# Mutating a minibinder against a DUF4276 domain-containing protein

The target is a DUF4276 domain-containing protein from Sphingomonadales.

Target sequence: MLPDLVLIVEGHGDVVAMPHVVAKIGASCGLPLYTSRPIRSRGWGSIKKAGGLEGFVQLAASRHGCERVLIVVDLDDGCPVTERGLLAGRIDKLHERYGVSIEICFCIREFEAWLLASLEELPESDLKPGLDLPIERHDLIRDAKGSLRKFLEDGYSETADQGELAKRIDPSKLYQRDRSFRRFVKATTGIEYPDLDLMLAL

Starting binder: MNISELEYIFSFKGKILTLRITRLEGDNFRVKAEYKGVTATVDIVEKGASDNEEAILSAFDKAIDKAAPALIKEIKKKLEQ

Co-folded model of the target and the binder:
């Protein structure tokens, strides 16, 4: 079975974590999903610059069995519609050249927001005592990494912990809680929200 | 970067399977599957690996594609015992 999906992600932690998240989405939806090792982009600025998008898509399209390219980025400033529009012509040329679909998911401020919404999936021994879980309005926390450090008994390091914690995510629960995760599920599965709502119902 | 080992994470029948692939000598790859303490291993020959990082990653992808069906079948068989 060939991977048809290649992810372009921002950081090293994302490279390790995202294959777990994709596989877990597949398992929860009853779909055979997986992805090979993601390509690290180092962020939206690197993608936007002349040749940036083109270089990353060329690498993704060279992967064995690639049919779909999904770019996962954090857009702190600006409008997703405007930013996507600026690249539309470049995307069209790349689709024409390589025959792969290319989609951009401006889905999260940082990956750790999903981990904050998933803390109840961890053993109580990994958490500081007295936490009221799930965290109410985790989406309003501006420093998700700092909050994880405070809430986890042994602290949090992106390079050491992101991948392990990603294995704990329950896609059905997170789908109900987090709008950016819902966008990511739609982007990875290609399934529209009414059907996803039924597939991931609690 | 010099890549000698990768993990591939699959969903199948609502479950998660992890395959670890290790580059051996030459064009040889070892793929090991583990699920709930049950393991299976196969060695795959896949030509085309080189010092080029993208060629190595492509060879890993091809080796996984060859190995995964047999490993999944063997894991399922062992679980039924």
């Amino acid at each position: 079975m060939l991977p048809d999906l290649v992810l372009i992600v921002e950081g090293h932690g994302d490279v390790v974590a995202m294959p777990h998240v994709v596989a877990k989405i597949g398992a929860s939806c009853g779909l055979p999903l997986y992805t090979s090792r993601p390509i690290r982009s180092r962020g939206w600025g690197s993608i936007k610059k002349a040749g940036g998008l083109e270089g990353f898509v060329q690498l993704a399209a060279s992967r064995h069995g690639c049919e779909r390219v999904l770019i996962v980025v954090d857009l702190d400033d600006g409008c997703p519609v405007t930013e996507r529009g600026l690249l539309a012509g470049r995307i069209d040329k790349l689709h024409e050249r390589y025959g792969v679909s290319i989609e951009i998911c401006f889905c999260i401020r940082e990956f750790e927001a999903w981990l904050l919404a998933s803390l109840e999936e961890l053993p109580e021994s990994d958490l500081k005592p007295g936490l009221d879980l799930p965290i109410e309005r985790h989406d309003l926390i501006r420093d998700a990494k700092g909050s994880l450090r405070k809430f986890l008994e042994d602290g949090y390091s992106e390079t050491a912990d992101q991948g392990e914690l990603a294995k704990r995510i329950d896609p059905s629960k997170l789908y109900q809680r987090d709008r950016s995760f819902r966008r990511f599920v739609k982007a990875t599965t290609g399934i529209e929200y009414p059907d996803l709502d039924l597939m991931l119902a609690l | 970067m010099n890549i000698s080992e990768l993990e591939y994470i699959f969903s199948f029948k609502g479950k998660i399977l992890t395959l670890r692939i290790t580059r051996l000598e030459g064009d040889n790859f070892r793929v090991k599957a583990e699920y709930k303490g049950v393991t299976a291993t196969v060695d795959i020959v896949e030509k085309g690996a080189s010092d080029n990082e993208e060629a190595i990653l492509s060879a890993f992808d091809k080796a996984i594609d060859k190995a995964a069906p047999a490993l999944i079948k063997e894991i399922k068989k062992k679980l039924e015992q």

Every structure here, and every gain, loss or tie, is a computed estimate rather than a measurement.

## The binder's strands and the target's N-terminus

The first design combines Ser11→Leu and Lys62→Leu, and comes out far behind the starting baseline in the prediction. Ser11, on strand 1, lies against target Ala23, Gly26 and Ala27 and hydrogen-bonds to the backbone of Leu31 and Leu33. Lys62, on helix 1, rests on target His64. Leucine has no hydroxyl to offer a backbone, but with no reliable pose, neither mutation can be singled out.

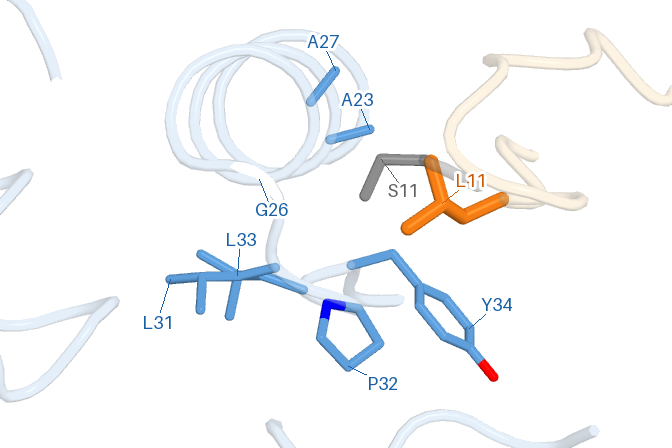
Ser11→Leu near target Ala23, Gly26, Ala27 and Leu33, with the old side chain gray, the new one orange and the target blue. In every panel, a dashed line is a polar contact in that particular model; the text counts only contacts that most of the models share.

Tyr8→Gln alone is a large predicted loss. This strand 1 tyrosine touches target Ser36, and the glutamine version has no dependable placement. A flexible amide may be a poor substitute for the broad ring.

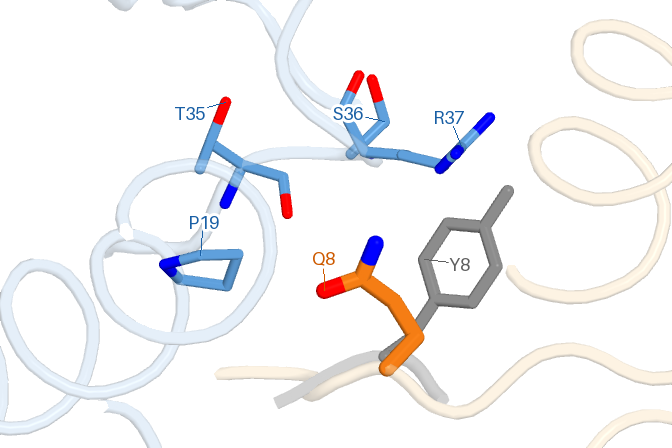
Tyr8→Gln, laid onto the baseline pose, near target Thr35, Ser36 and Arg37.

With Lys62→Met and Asp65→Ser, the modelled interaction gets much weaker. In the baseline, Lys62 meets target His64, while its helix neighbor Asp65 hydrogen-bonds to the backbone of target Met1 and Leu2. Both charges go at once, and the uncertain pose leaves their separate roles open.

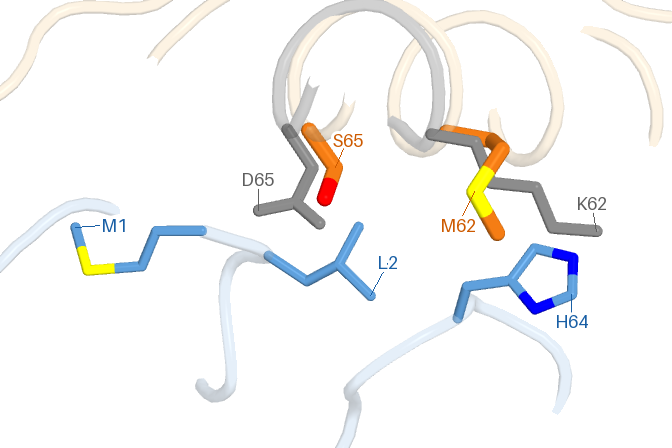
Lys62→Met and Asp65→Ser beside target Met1, Leu2 and His64.

Pairing Ser11→Asp with Ile16→Pro is computed to be strongly unfavorable, and no convincing complex forms. Ile16, on strand 2, normally covers Ala23, Lys24 and Ala27 on a target helix. Proline lacks a backbone NH and tends to disrupt strands, making it a plausible suspect, though Ser11 changes too.

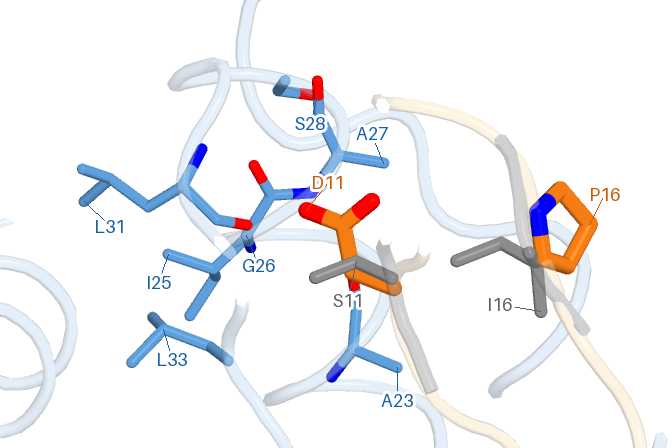
Ser11→Asp and Ile16→Pro on the baseline pose, near target Ala23, Ala27 and Leu33.

## Around target Arg37, Arg63 and Tyr34

Leu57→Ile brings a large predicted gain and becomes the baseline. Either side chain packs from helix 1 against target Arg37 and Arg63, whose long stems offer nonpolar surface. The differences lie elsewhere: binder Asp61 gains a hydrogen bond to target Ser36, Tyr8 leaves Ser36, and Asp65 loses its bond to the target Leu2 backbone. Isoleucine branches closer to the backbone, which may seat the helix a little differently.

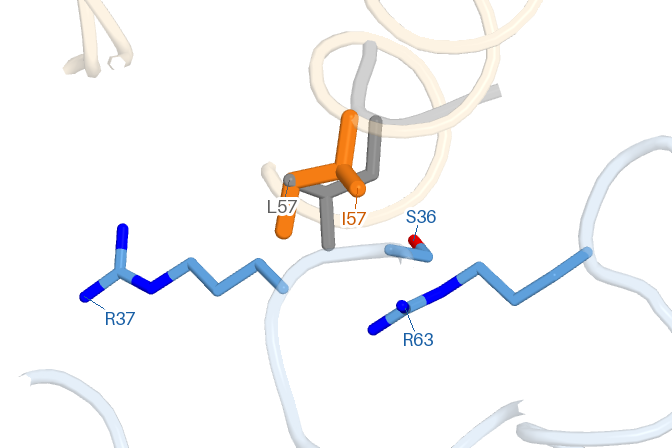
Leu57→Ile with target Ser36, Arg37 and Arg63.

A design carrying Phe10→His and Ser11→Asn scores far below this baseline. Phe10 had lain against target Met1 and Tyr34, hydrophobic partners that probably suit histidine less well. Asparagine also replaces the compact hydroxyl beside the target backbone. The pose is too uncertain to divide the blame.

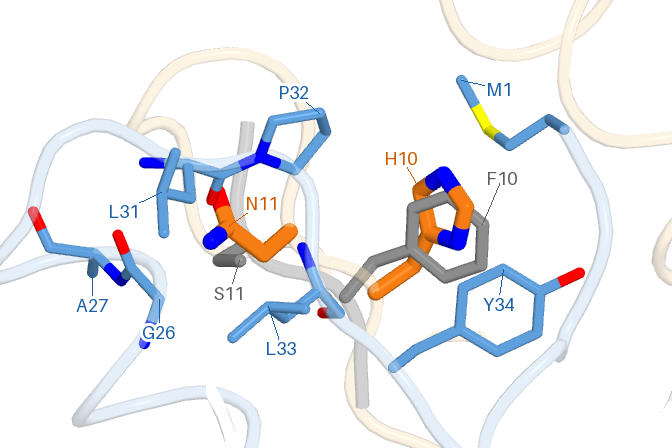
Phe10→His and Ser11→Asn on the baseline pose, near target Met1, Leu33 and Tyr34.

Glu54→Tyr makes the modelled interaction much weaker. The tyrosine still reaches target Leu59 from helix 1, but cannot keep glutamate's salt bridge to Arg63. Binder Asp61 pairs with that arginine instead and gives up its bond to Ser36, where Tyr8 returns. This suggests that the replacement salt bridge does not make up for the original arrangement.

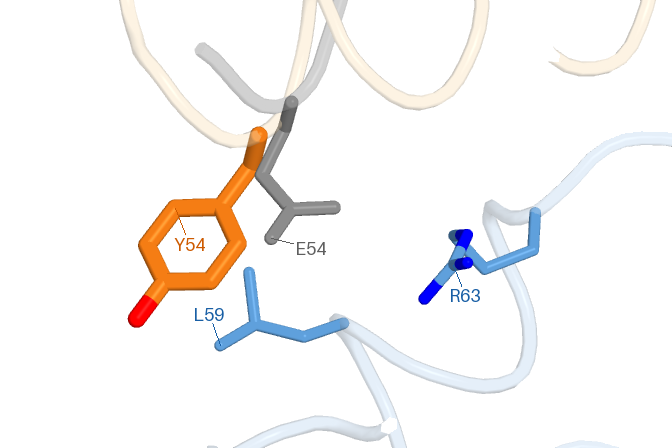
Glu54→Tyr beside target Leu59 and Arg63.

Glu54→Gly together with Ile72→Lys is a heavy predicted loss, with no trustworthy pose. Glycine removes the acid facing target Arg63 and can loosen a helix. Further along that helix, lysine puts a charge where Ile72 touched target Met1. Either could contribute.

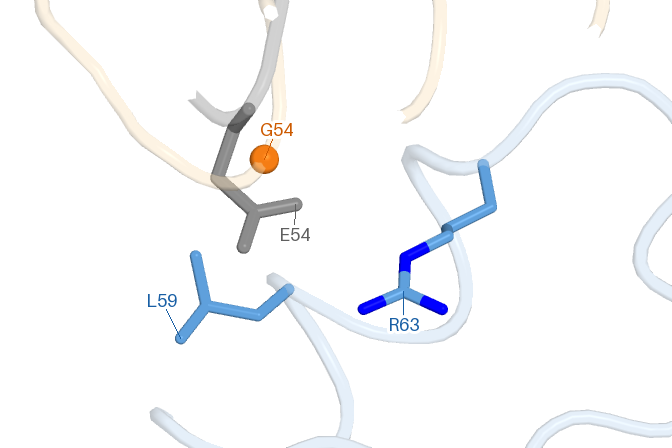
Glu54→Gly beside target Leu59 and Arg63.

## Strands 1 and 2 and the nearby helix face

Leu6→Trp with Ser11→Asp comes out about level in the prediction, so the baseline stays. On strand 1, Trp6 keeps leucine's contact with target Arg37 and extends to Val15, while binder Ile3 also settles against Arg37. Asp11 retains only target Ala27, losing the hydrogen bonds to Leu31 and Leu33. Binder Tyr8 and Ile16 slip off target Tyr34 and Ala27, respectively. The added packing may offset these losses, though tryptophan is never tested alone.

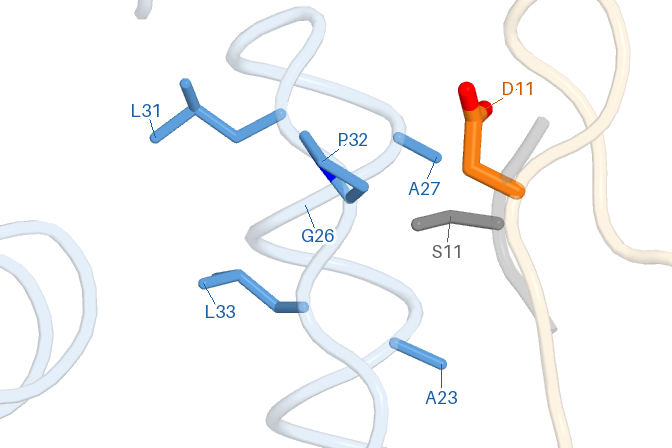
Ser11→Asp near target Ala23, Ala27, Leu31 and Leu33.

Ile16→Gln plus Glu53→Arg falls far behind in the prediction and cannot be placed with confidence. Glutamine brings a polar group to the patch around target Ala23 and Ala27. On helix 1, Glu53 had formed a salt bridge with target Arg37, which another arginine would be expected to repel. The effects cannot be separated.

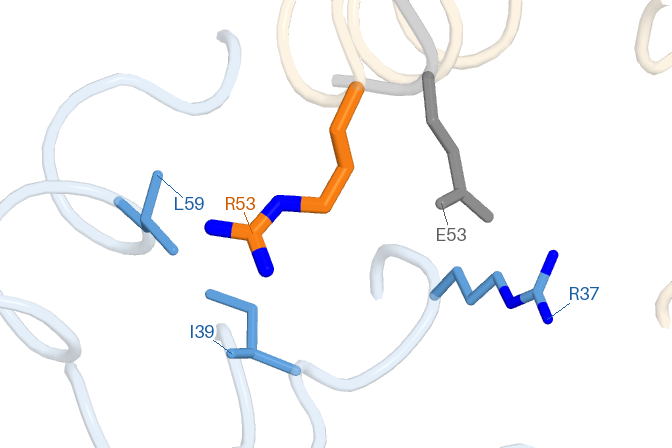
Glu53→Arg on the baseline pose, near target Arg37, Ile39 and Leu59.

Tyr8→Leu is computed to be very unfavorable. Leucine still touches target Tyr34, the tyrosine's partner in this baseline, but binder Leu6 loses target Arg37 and binder Ile9 loses Pro19. A new contact from Asp61 to target His64 does not rescue it. The ring may help position the whole strand.

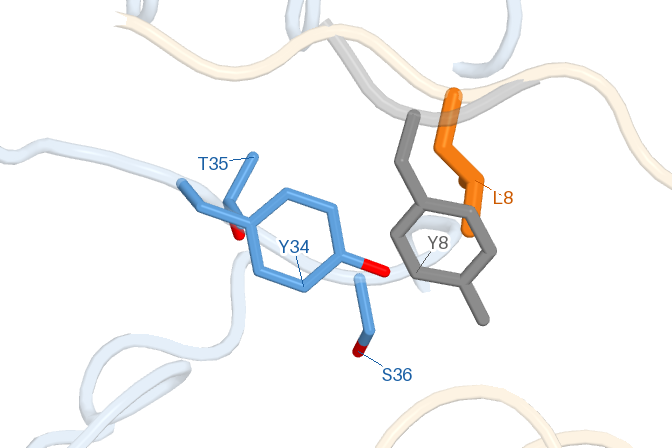
Tyr8→Leu beside target Tyr34, Thr35 and Ser36.

For Ser11→Ile, the result is a large predicted loss and no well-defined complex. This time the position changes alone. A branched hydrocarbon cannot supply serine's side-chain hydrogen bonding and probably crowds the space between target Gly26 and the Leu31–Leu33 loop.

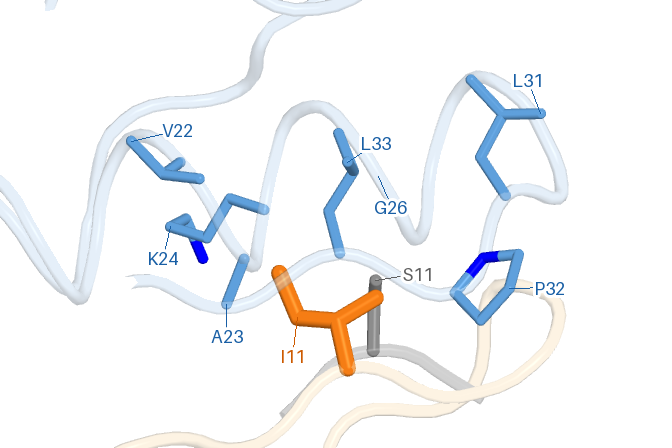
Ser11→Ile on the baseline pose, near target Ala23, Gly26, Leu31 and Leu33.

## From target Ser36 and Arg37 to the N-terminus

Leu6→Thr with the reversion Ile57→Leu scores below the baseline. The shorter threonine only grazes target Arg37, although binder Ile3 moves against it. Leu57 keeps both target arginines, but Asp61 loses its bond to target Ser36 and Tyr8 returns there. That undoes part of the earlier rearrangement, so the reversion may be enough to explain the drop.

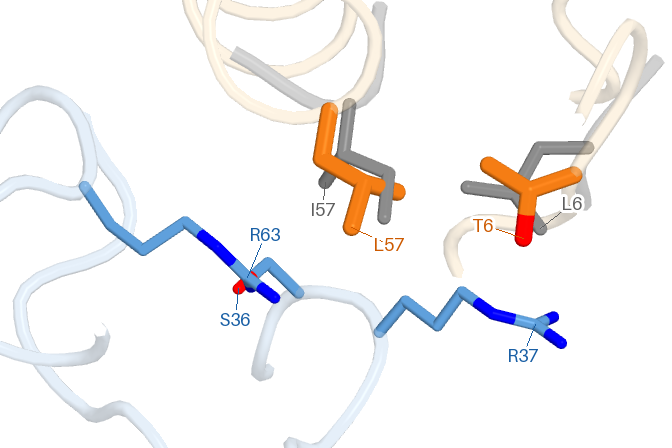
Leu6→Thr and Ile57→Leu with target Ser36, Arg37 and Arg63.

When Ala55→Asp accompanies Ile57→Leu, the modelled interaction gets far weaker. Helix position 55 has no lasting target contact in either form. Leu57 now only brushes target Arg37 and Arg63, Tyr8 again replaces Asp61 at Ser36, and binder Ile9 loses target Pro19. Any effect of the aspartate is presumably indirect.

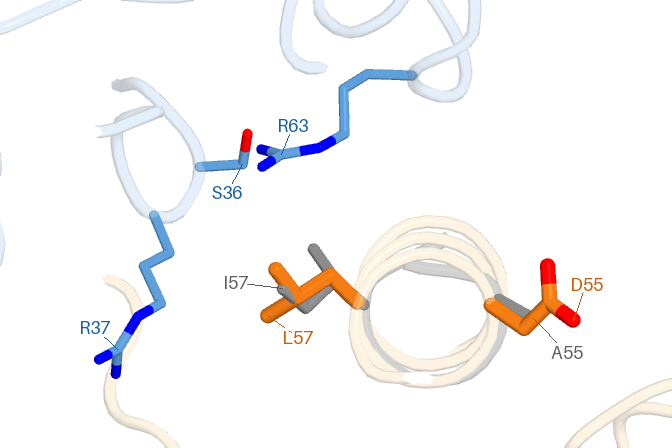
Ala55→Asp and Ile57→Leu with target Ser36, Arg37 and Arg63.

Tyr8→Arg comes out far behind in the prediction. Like leucine, arginine keeps target Tyr34 while binder Leu6 and Ile9 lose their hold on Arg37 and Pro19. Polar, aliphatic and charged replacements all do poorly here, which points to the shape of tyrosine's ring.

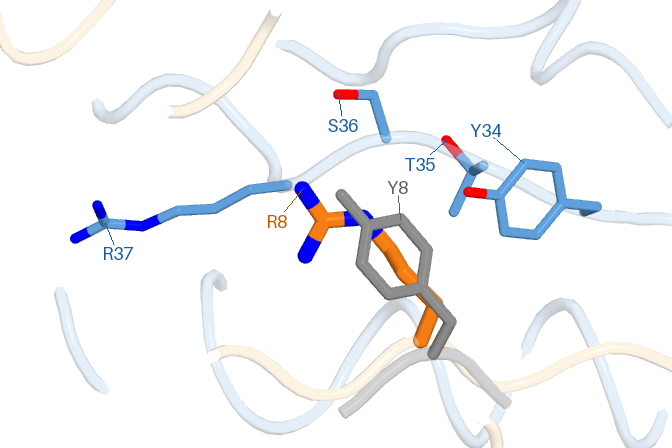
Tyr8→Arg near target Tyr34, Ser36 and Arg37.

Ile3→Leu makes essentially no predicted difference and is not kept. Both side chains sit in a binder loop and only skim target Arg37. Binder Asp65 regains its hydrogen bond to the target Leu2 backbone, with no evident benefit.

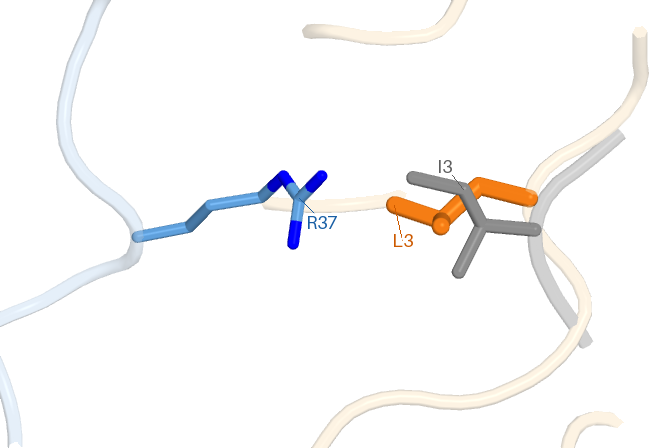
Ile3→Leu beside target Arg37.

Glu7→Asp with Asp65→Ser is a predicted gain and becomes the baseline. Position 7, on strand 1, makes no consistent target contact before or after. Asp65 had packed against target Leu2 and His64 and hydrogen-bonded to the histidine, whereas serine makes only glancing contact with Met1 and Leu2. The contacts do not explain the gain, and neither mutation is tested alone.

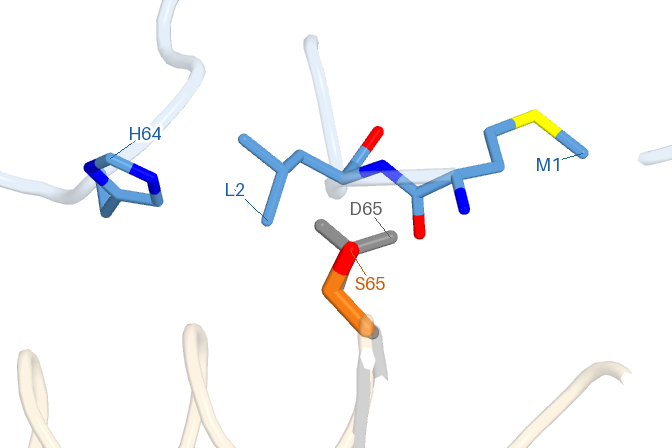
Asp65→Ser near target Met1, Leu2 and His64.

## What this target wants from a binder

The best design overall carries Glu7→Asp, Leu57→Ile and Asp65→Ser. It scores far above the starting binder, and its interface is predicted with confidence.

Final binder: MNISELDYIFSFKGKILTLRITRLEGDNFRVKAEYKGVTATVDIVEKGASDNEEAIISAFDKAISKAAPALIKEIKKKLEQ

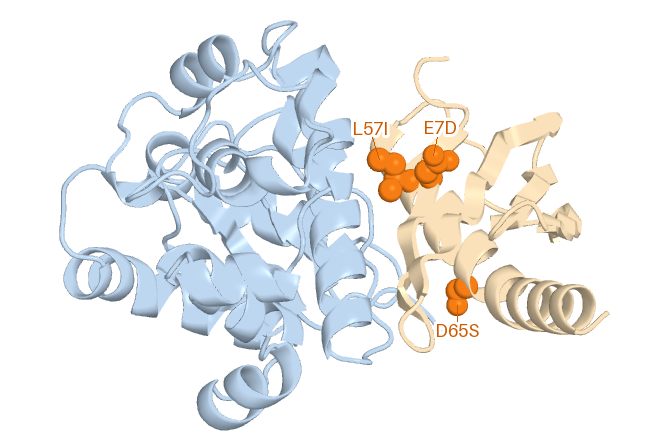
The final complex, with the target pale blue, the binder pale orange and the side chains that differ from the start as orange spheres.

Along the binder's strands, the predictions favor tyrosine at position 8 against target Tyr34, and small, hydrogen-bonding serine at 11 beside the Leu31–Leu33 backbone. The best design also keeps hydrophobic Leu6 on target Arg37, Phe10 on Tyr34, and Ile9 and Ile16 on the target helix around Ala23, though none of these is changed in isolation.

On the binder's helix, they favor isoleucine over leucine at 57, against target Arg37 and Arg63, with acidic Glu53 and Glu54 pairing with those arginines. Of the two acids, Glu54 has the more direct support. Binder Asp61 bonds to target Ser36 and Lys62 rests on His64, while the hydrogen bonds from position 65 appear dispensable.

The predictions argue against losing the ring at 8, placing a bulky hydrophobic residue at 11, or removing the acid at 54. Proline at 16 and a positive charge at 53 also look risky, although both appear only alongside other mutations.